# Swapping side chains on a nanobody against a HEPN domain protein

The target is a bacterial HEPN domain-containing protein.

Target sequence: MDEKIRYWVDIAEYDLATAEAMLKAERYLYVGFMCHQAIEKILKAHYQLMKGKMPPKTHNILFLLKETALFDSLSGQQKAFMEMLLPMNIETRYPEYRDRLFKSLDREKCSKILHETREMHAWIKEKLKEKQDVMQAQPKMS

Starting nanobody, numbered sequentially along the chain: QVQLQESGGGLVQAGGSLRLSCAASGNILDLIFMGWYRQAPGKEREFVAAISLFGRTKYADSVKGRFTISRDNAKNTVYLQMNSLKPEDTAVYYCASILFGYWGQGTQVTVSS

The two are predicted to dock like this:
């Protein structure tokens, strides 16, 4: 490894911890934003592993899910959750929709969003580890 | 709290069509992933169709090709167009806000042979 992959994994973990801190501080906009950032970064770790190069400058987590071959493994409910997170990035192309989403956030919604984000992050991290194990298990170059 | 009100159920002959409507109120988060479930007498409630705010759809295998889910975001309304109805489609149909677990009261659909 994969110092670059470890960098993305570590930053994603930091973003999750920050989302938890923002929930406790009742800063609900930042809960949504940090949840998006955590998913983006763990997907970029997966991208770096699969492609062997730096991920593109993008905030599009649906694109990253497709490029990492993870999208079709998601349930319909998980796909909808990802669609909900997509505009929560501050630099989104959907500012009116994002603003409506942010105005809808409260403690109960953010608690559920953080929970689902942790589950999704754990699942992606497990897929990353499985892929690393497969690639490391190949014995020697021919 | 989201409120979901179904309408459009009724009695229809096999091979016929019905269009169900679900008028929804609540936060936009409650409306992100909407769908329809159904429950026949003596059976468990089962998934029928779902639609995201951005138009992505999913259908149960038993209704693919016959049912179409759609939504009008300006009216906060979700529709289920049911074509080629069969007696097996007889059930109470429930509108659902899926990500956050809210249900409507249900509307009866009865398909006669």
């Amino acid at each position: 490894m994969d110092e670059k992959i470890r960098y993305w994994v570590d930053i994603a973990e930091y973003d999750l911890a920050t989302a938890e801190a923002m929930l406790k501080a009742e800063r609900y906009l930042y809960v949504g934003f940090m949840c998006h950032q955590a998913i983006e970064k763990i997907l970029k770790a997966h991208y770096q592993l699969m492609k062997g190069k730096m991920p593109p400058k993008t905030h599009n987590i649906l694109f990253l899910l497709k490029e990492t071959a993870l999208f079709d493994s998601l349930s319909g409910q998980q796909k909808a959750f990802m669609e909900m997170l997509l505009p929560m990035n501050i630099e989104t192309r959907y500012p009116e929709y994002r603003d409506r989403l942010f105005k809808s956030l409260d403690r109960e919604k953010c608690s559920k969003i953080l929970h689902e984000t942790r589950e999704m992050h754990a699942w992606i991290k497990e897929k990353l580890k499985e892929k690393q194990d497969v690639m490391q298990a190949q014995p020697k170059m021919s | 709290q989201v409120q979901l009100q179904e309408s459009g159920g009724g009695l229809v002959q096999a091979g016929g069509s019905l269009r169900l409507s679900c008028a929804a109120s609540g936060n936009i988060l409650d409306l992100i992933f909407m769908g329809w479930y159904r429950q026949a007498p003596g059976k468990e409630r089962e998934f029928v169709a779902a639609i995201s705010l951005f138009g992505r759809t999913k259908y149960a295998d038993s209704v693919k090709g016959r049912f179409t889910i759609s939504r009008d975001n300006a009216k906060n309304t979700v529709y289920l167009q049911m074509n080629s109805l069969k007696p097996e489609d007889t059930a109470v149909y429930y509108c659902a806000s899926i990500l956050f677990g809210y249900w409507g009261q249900g509307t009866q659909v009865t398909v006669s042979s």

Every structure and outcome here is predicted, and none comes from a binding measurement.

## Ile32Phe

In silico, Ile32Phe improves affinity over the starting design. In the binder's CDR1 loop, Ile32 touches only the target's Met84, while phenylalanine also reaches Glu83 and Leu101. The ring probably fills spare room between these helical residues. Nearby, binder Phe54 gains contact with target Pro87, and binder Arg56 loses target Lys79. This mutant becomes the incumbent, the design to beat.

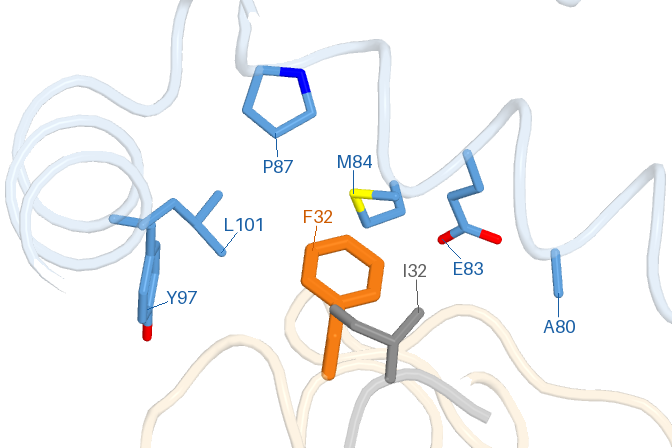
Ile32Phe near target Glu83, Met84 and Leu101, with the old side chain gray, the new one orange and target residues blue. Here and below, any dashes link polar atoms that lie close in one sampled model; only those that persist from model to model count as bonds in the text.

## Leu29Val

When Leu29Val enters the incumbent, predicted binding weakens. The CDR1 leucine nestles among the target's Met84, Leu101, Ser104, Leu105 and Lys109. The mutant has no reliable pose, but valine may be too short for this largely greasy pocket.

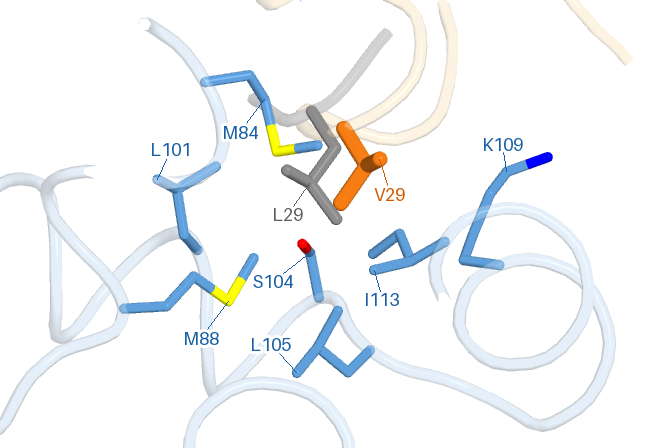
Leu29Val among target Met84, Leu101 and Leu105.

## Asn27His and Ser52His

Set against the incumbent, Asn27His with Ser52His is predicted to fall far short. Binder Asn27 rests on target Ser104, and Ser52, in CDR2, hydrogen-bonds to target Glu83. Either histidine could crowd its site, but without a trustworthy pose the cause stays open.

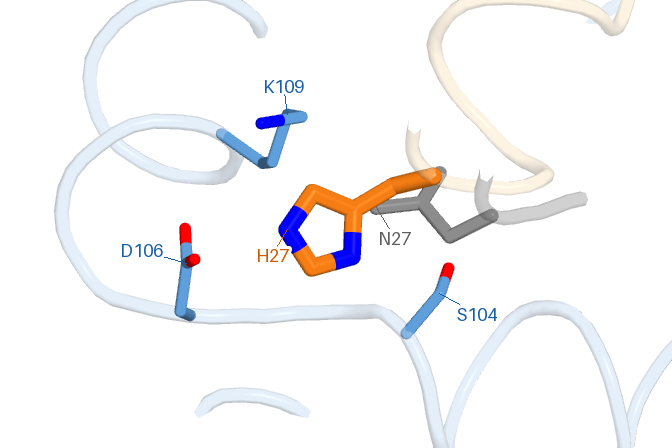
Asn27His near target Ser104, Asp106 and Lys109.

## Arg56Tyr

The computed verdict on Arg56Tyr is a large setback. The binder's arginine forms a salt bridge with target Glu83. No convincing pose emerges, though a neutral, rigid ring is plausibly a poor substitute beside that carboxylate.

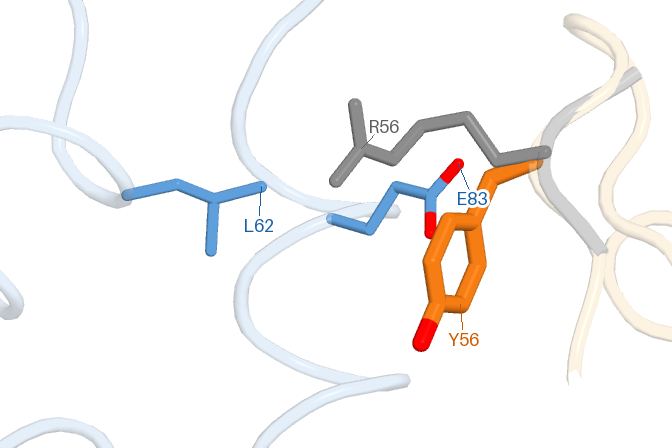
Arg56Tyr overlaid on the earlier pose, beside target Leu62 and Glu83.

## Leu29Phe and Phe33Asp

As a result of Leu29Phe and Phe33Asp, predicted affinity drops sharply, and the pose becomes uncertain. Phenylalanine may overfill the pocket that binder Leu29 occupies. Aspartate, meanwhile, replaces a ring lying on target Ala80 with a negative charge near target Glu83. Either could be responsible.

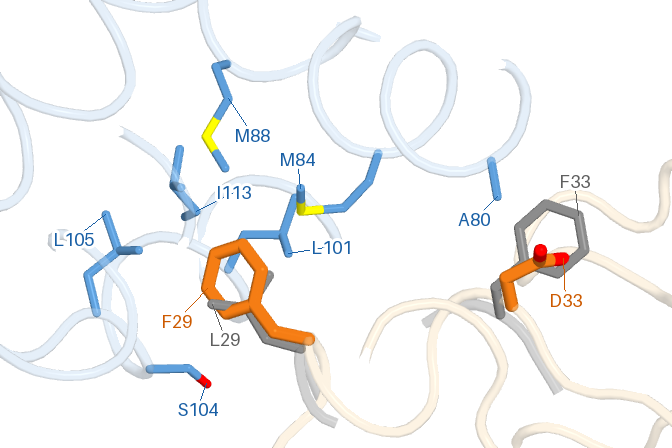
Leu29Phe and Phe33Asp with target Ala80, Met84 and Leu101.

## Asn27Val and Asp30Ser

In silico, the Asn27Val and Asp30Ser mutant binds far more weakly than the incumbent. Serine cannot keep binder Asp30's salt bridge to target Lys109, and valine removes a polar group beside target Ser104. With two swaps and no dependable pose, neither can be singled out.

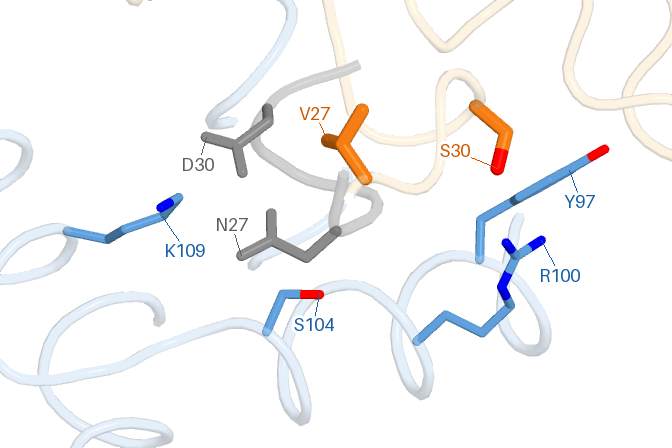
Asn27Val and Asp30Ser overlaid on the earlier pose, near target Ser104 and Lys109.

## Ser52Gly

When Ser52Gly is introduced, modelled binding improves. The binder's serine hydrogen-bonds to target Glu83, whereas glycine hardly meets it. The contacts do not explain the gain, but they suggest this bond is dispensable. The mutant becomes the incumbent.

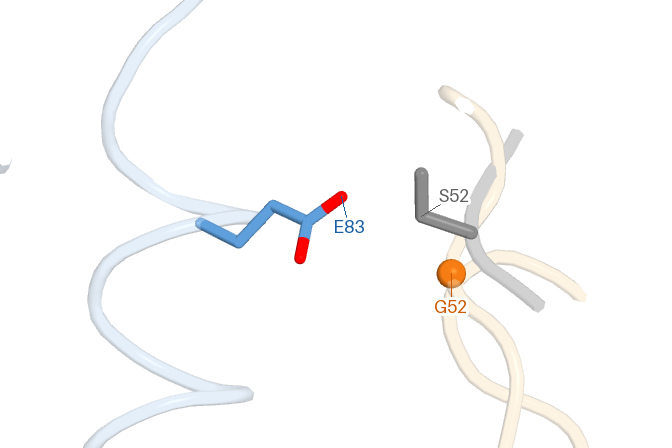
Ser52Gly beside target Glu83.

## Arg56Asn and Leu99Trp

Arg56Asn with Leu99Trp trails the incumbent badly in the predictions. Here binder Arg56 holds both Glu83 and the Lys79 backbone on the target, while Leu99, in CDR3, lies against target Ala80 and Met84. The pair removes a charge and adds bulk, and no reliable pose shows which matters.

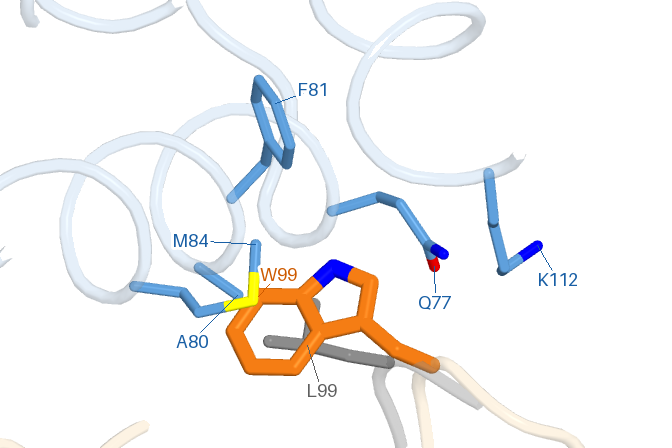
Leu99Trp near target Ala80, Phe81 and Met84.

## Phe32Leu and Phe33Arg

For Phe32Leu with Phe33Arg, the forecast is a major setback. Together, the two binder rings cover the target's Ala80, Glu83, Met84, Pro87 and Leu101. Leucine may underfill its site, or arginine may suit the surface at Ala80 poorly. The pose is too uncertain to say.

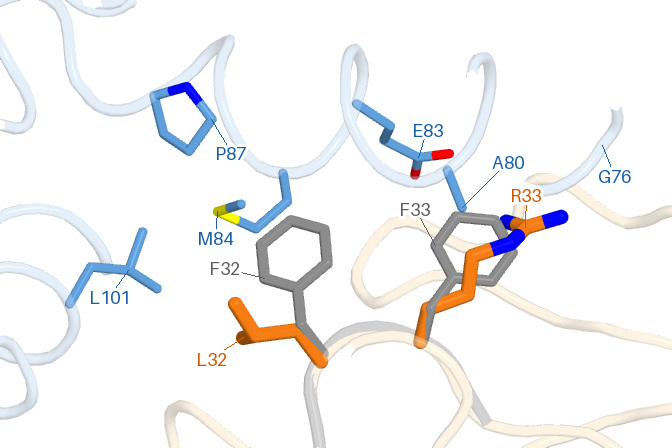
Phe32Leu and Phe33Arg overlaid on the earlier pose, near target Ala80, Glu83 and Met84.

## Gly52Ser and Phe100Trp

With Gly52Ser and Phe100Trp, expected affinity rises. Binder Ser52 regains its hydrogen bond to target Glu83. In CDR3, tryptophan lies on target Lys109 and Lys112, as phenylalanine did, and its broader ring may cover their hydrocarbon stems better.

Both swaps carry forward. The new incumbent differs from the Ile32Phe mutant only by Trp100 and is predicted to beat it, so tryptophan helps when serine is present.

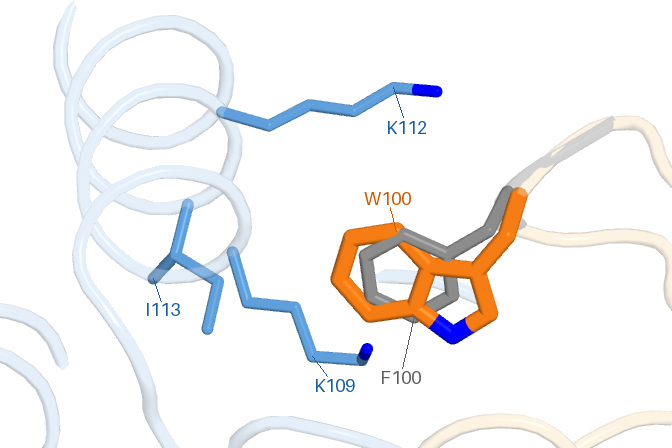
Phe100Trp against target Lys109, Lys112 and Ile113.

## Leu99Trp

In silico, Leu99Trp alone lowers affinity relative to the incumbent. Binder Leu99 touches target Ala80 and Met84, and its backbone hydrogen-bonds to target Lys112. Tryptophan reaches the target's Phe81, Met84, Lys112 and Glu116, but loses Ala80 and the hydrogen bond. The bulkier ring may nudge the loop out of position.

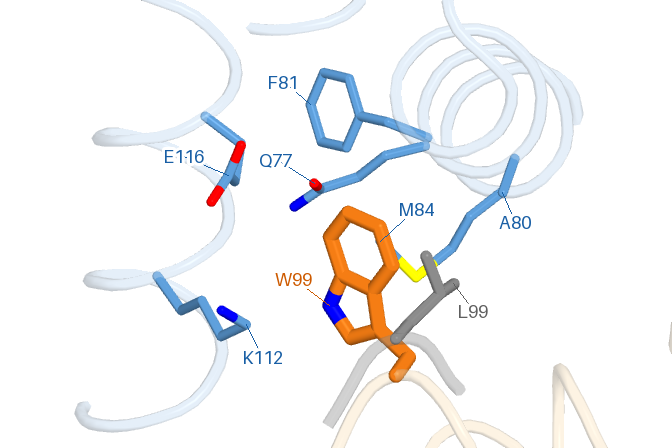
Leu99Trp among target Phe81, Met84, Lys112 and Glu116.

## Ile28Trp and Trp100Tyr

When Ile28Trp and Trp100Tyr go in together, predicted binding is greatly weakened, with no credible pose. Binder Ile28 fits against the target's Tyr97, Arg100 and Leu101, where tryptophan may be too big. Tyrosine also offers less ring surface to target Lys109 and Lys112, so both swaps are suspects.

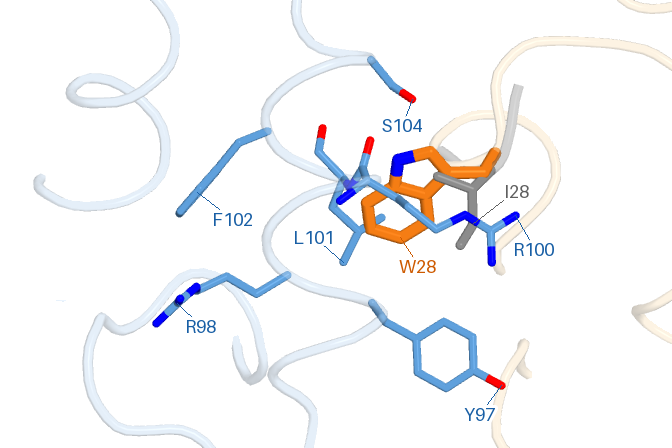
Ile28Trp overlaid on the earlier pose, near target Tyr97, Arg100 and Leu101.

## Arg56Leu

Against the incumbent, Arg56Leu is predicted to do much worse. The binder's leucine still touches target Glu83, but the salt bridge is gone. A purely nonpolar neighbor probably shields the carboxylate from water while offering no bond in return.

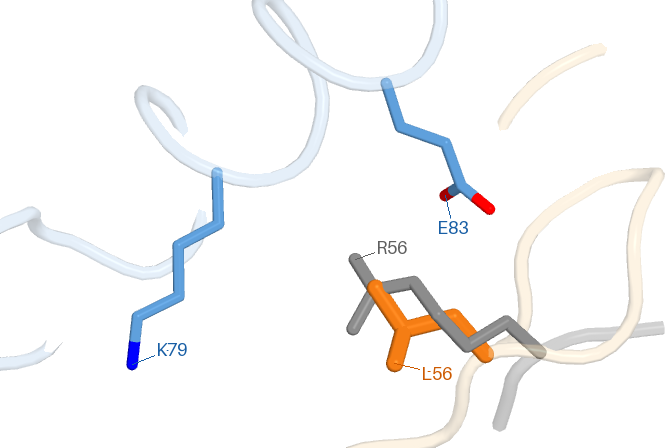
Arg56Leu near target Lys79 and Glu83.

## Asn27Leu and Phe32Trp

The modelled result for Asn27Leu with Phe32Trp is a steep decline. Binder Leu27 keeps contact with target Ser104. Trp32 retains the target's Glu83 and Met84 but trades Leu101 for Pro87.

The neighbors shift too. Binder Ile28 gains a backbone hydrogen bond to target Ser104 and binder Leu29 reaches target Met88, while binder Phe54 loses target Pro87 and Tyr94. An oversized ring could be unsettling both loops, although Asn27Leu may contribute.

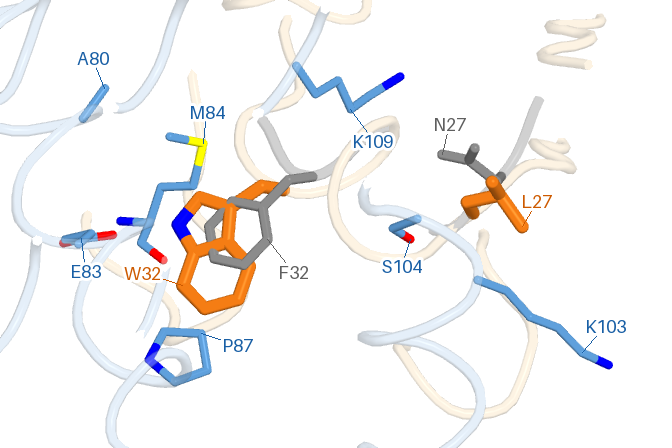
Phe32Trp and Asn27Leu with target Glu83, Met84, Pro87 and Ser104.

## Phe33Thr and Phe54Leu

As a result of Phe33Thr and Phe54Leu, computed affinity increases. Binder Thr33 only grazes target Ala80, where the ring used to rest. In CDR2, Leu54 keeps the target's Tyr94 and Tyr97 and exchanges Pro87 for Glu83.

Binder Arg56 now reaches target Leu62, and the backbone of binder Ile98 hydrogen-bonds to target Gln77. Smaller side chains may let the loops settle closer, though neither swap is tested alone. Both join the incumbent.

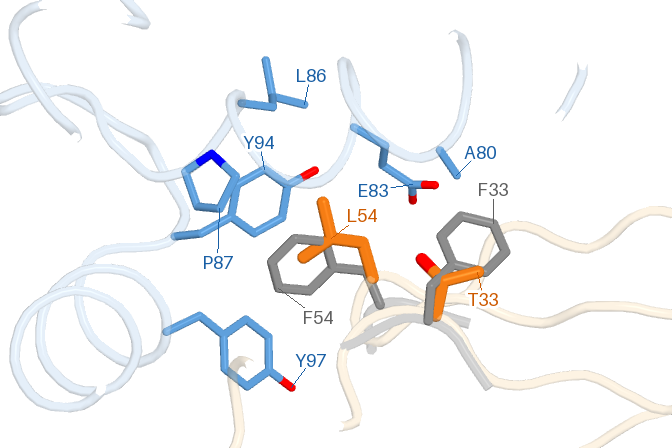
Phe54Leu and Phe33Thr near target Ala80, Glu83, Tyr94 and Tyr97.

## Arg56Asn

In silico, Arg56Asn is about on par with the incumbent, which stays. Asparagine gives up contact with target Leu62 and replaces the salt bridge to target Glu83 with a hydrogen bond. A well-placed donor seems to be enough: leucine has none, and tyrosine's sits on a bulky ring. This hints that Leu99Trp hurt the earlier double mutant, although the background has since changed.

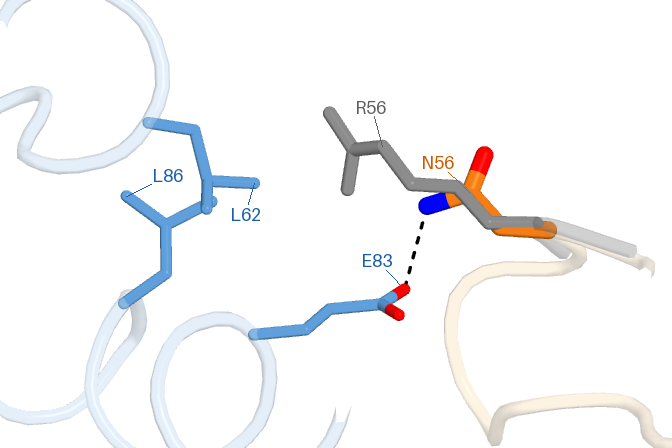
Arg56Asn near target Leu62, Glu83 and Leu86.

## Leu29Asp

When Leu29Asp is introduced, predicted binding falls steeply and no dependable pose remains. The binder's leucine sits against target Met84, Leu101 and Leu105, where burying a carboxylate would likely be costly. Along with the valine and phenylalanine mutants, this suggests that both shape and hydrophobicity count here.

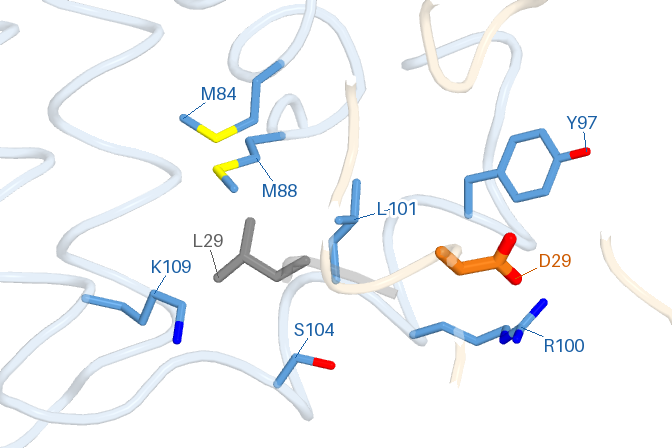
Leu29Asp overlaid on the earlier pose, among target Met84, Leu101 and Lys109.

## The resulting design

The best design carries Ile32Phe, Phe33Thr, Phe54Leu and Phe100Trp, with position 52 back at serine. It is predicted to bind far better than the starting nanobody, and its interface is modelled with confidence.

Its sequence: QVQLQESGGGLVQAGGSLRLSCAASGNILDLFTMGWYRQAPGKEREFVAAISLLGRTKYADSVKGRFTISRDNAKNTVYLQMNSLKPEDTAVYYCASILWGYWGQGTQVTVSS

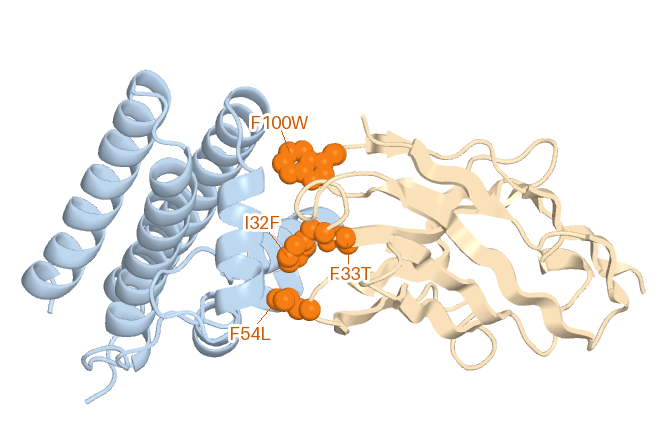
The whole final complex, with the target pale blue, the binder pale orange and side chains that differ from the start as orange spheres.

## What this target wants

The predictions favor closely fitted hydrophobic side chains around the target's Met84 and Leu101: leucine at binder position 29 and phenylalanine at 32. In CDR3, they favor leucine at 99 and tryptophan at 100, the latter across target Lys109, Lys112 and Ile113. Binder Ile28, Leu53 and Leu54 cover target Tyr97, and the smaller Thr33 and Leu54 do well as a pair.

Target Glu83 appears to want a polar partner at binder position 56, either arginine or asparagine, while position 52 accepts serine or glycine. Binder Asn27 and the salt bridge from binder Asp30 to target Lys109 look worth keeping, though both were changed only in double mutants.

On the binder, the predictions argue against shortening or charging Leu29, against leucine or tyrosine at 56, and against tryptophan at 99. Tryptophan at 28 or 32 is also suspect, on evidence from paired swaps alone.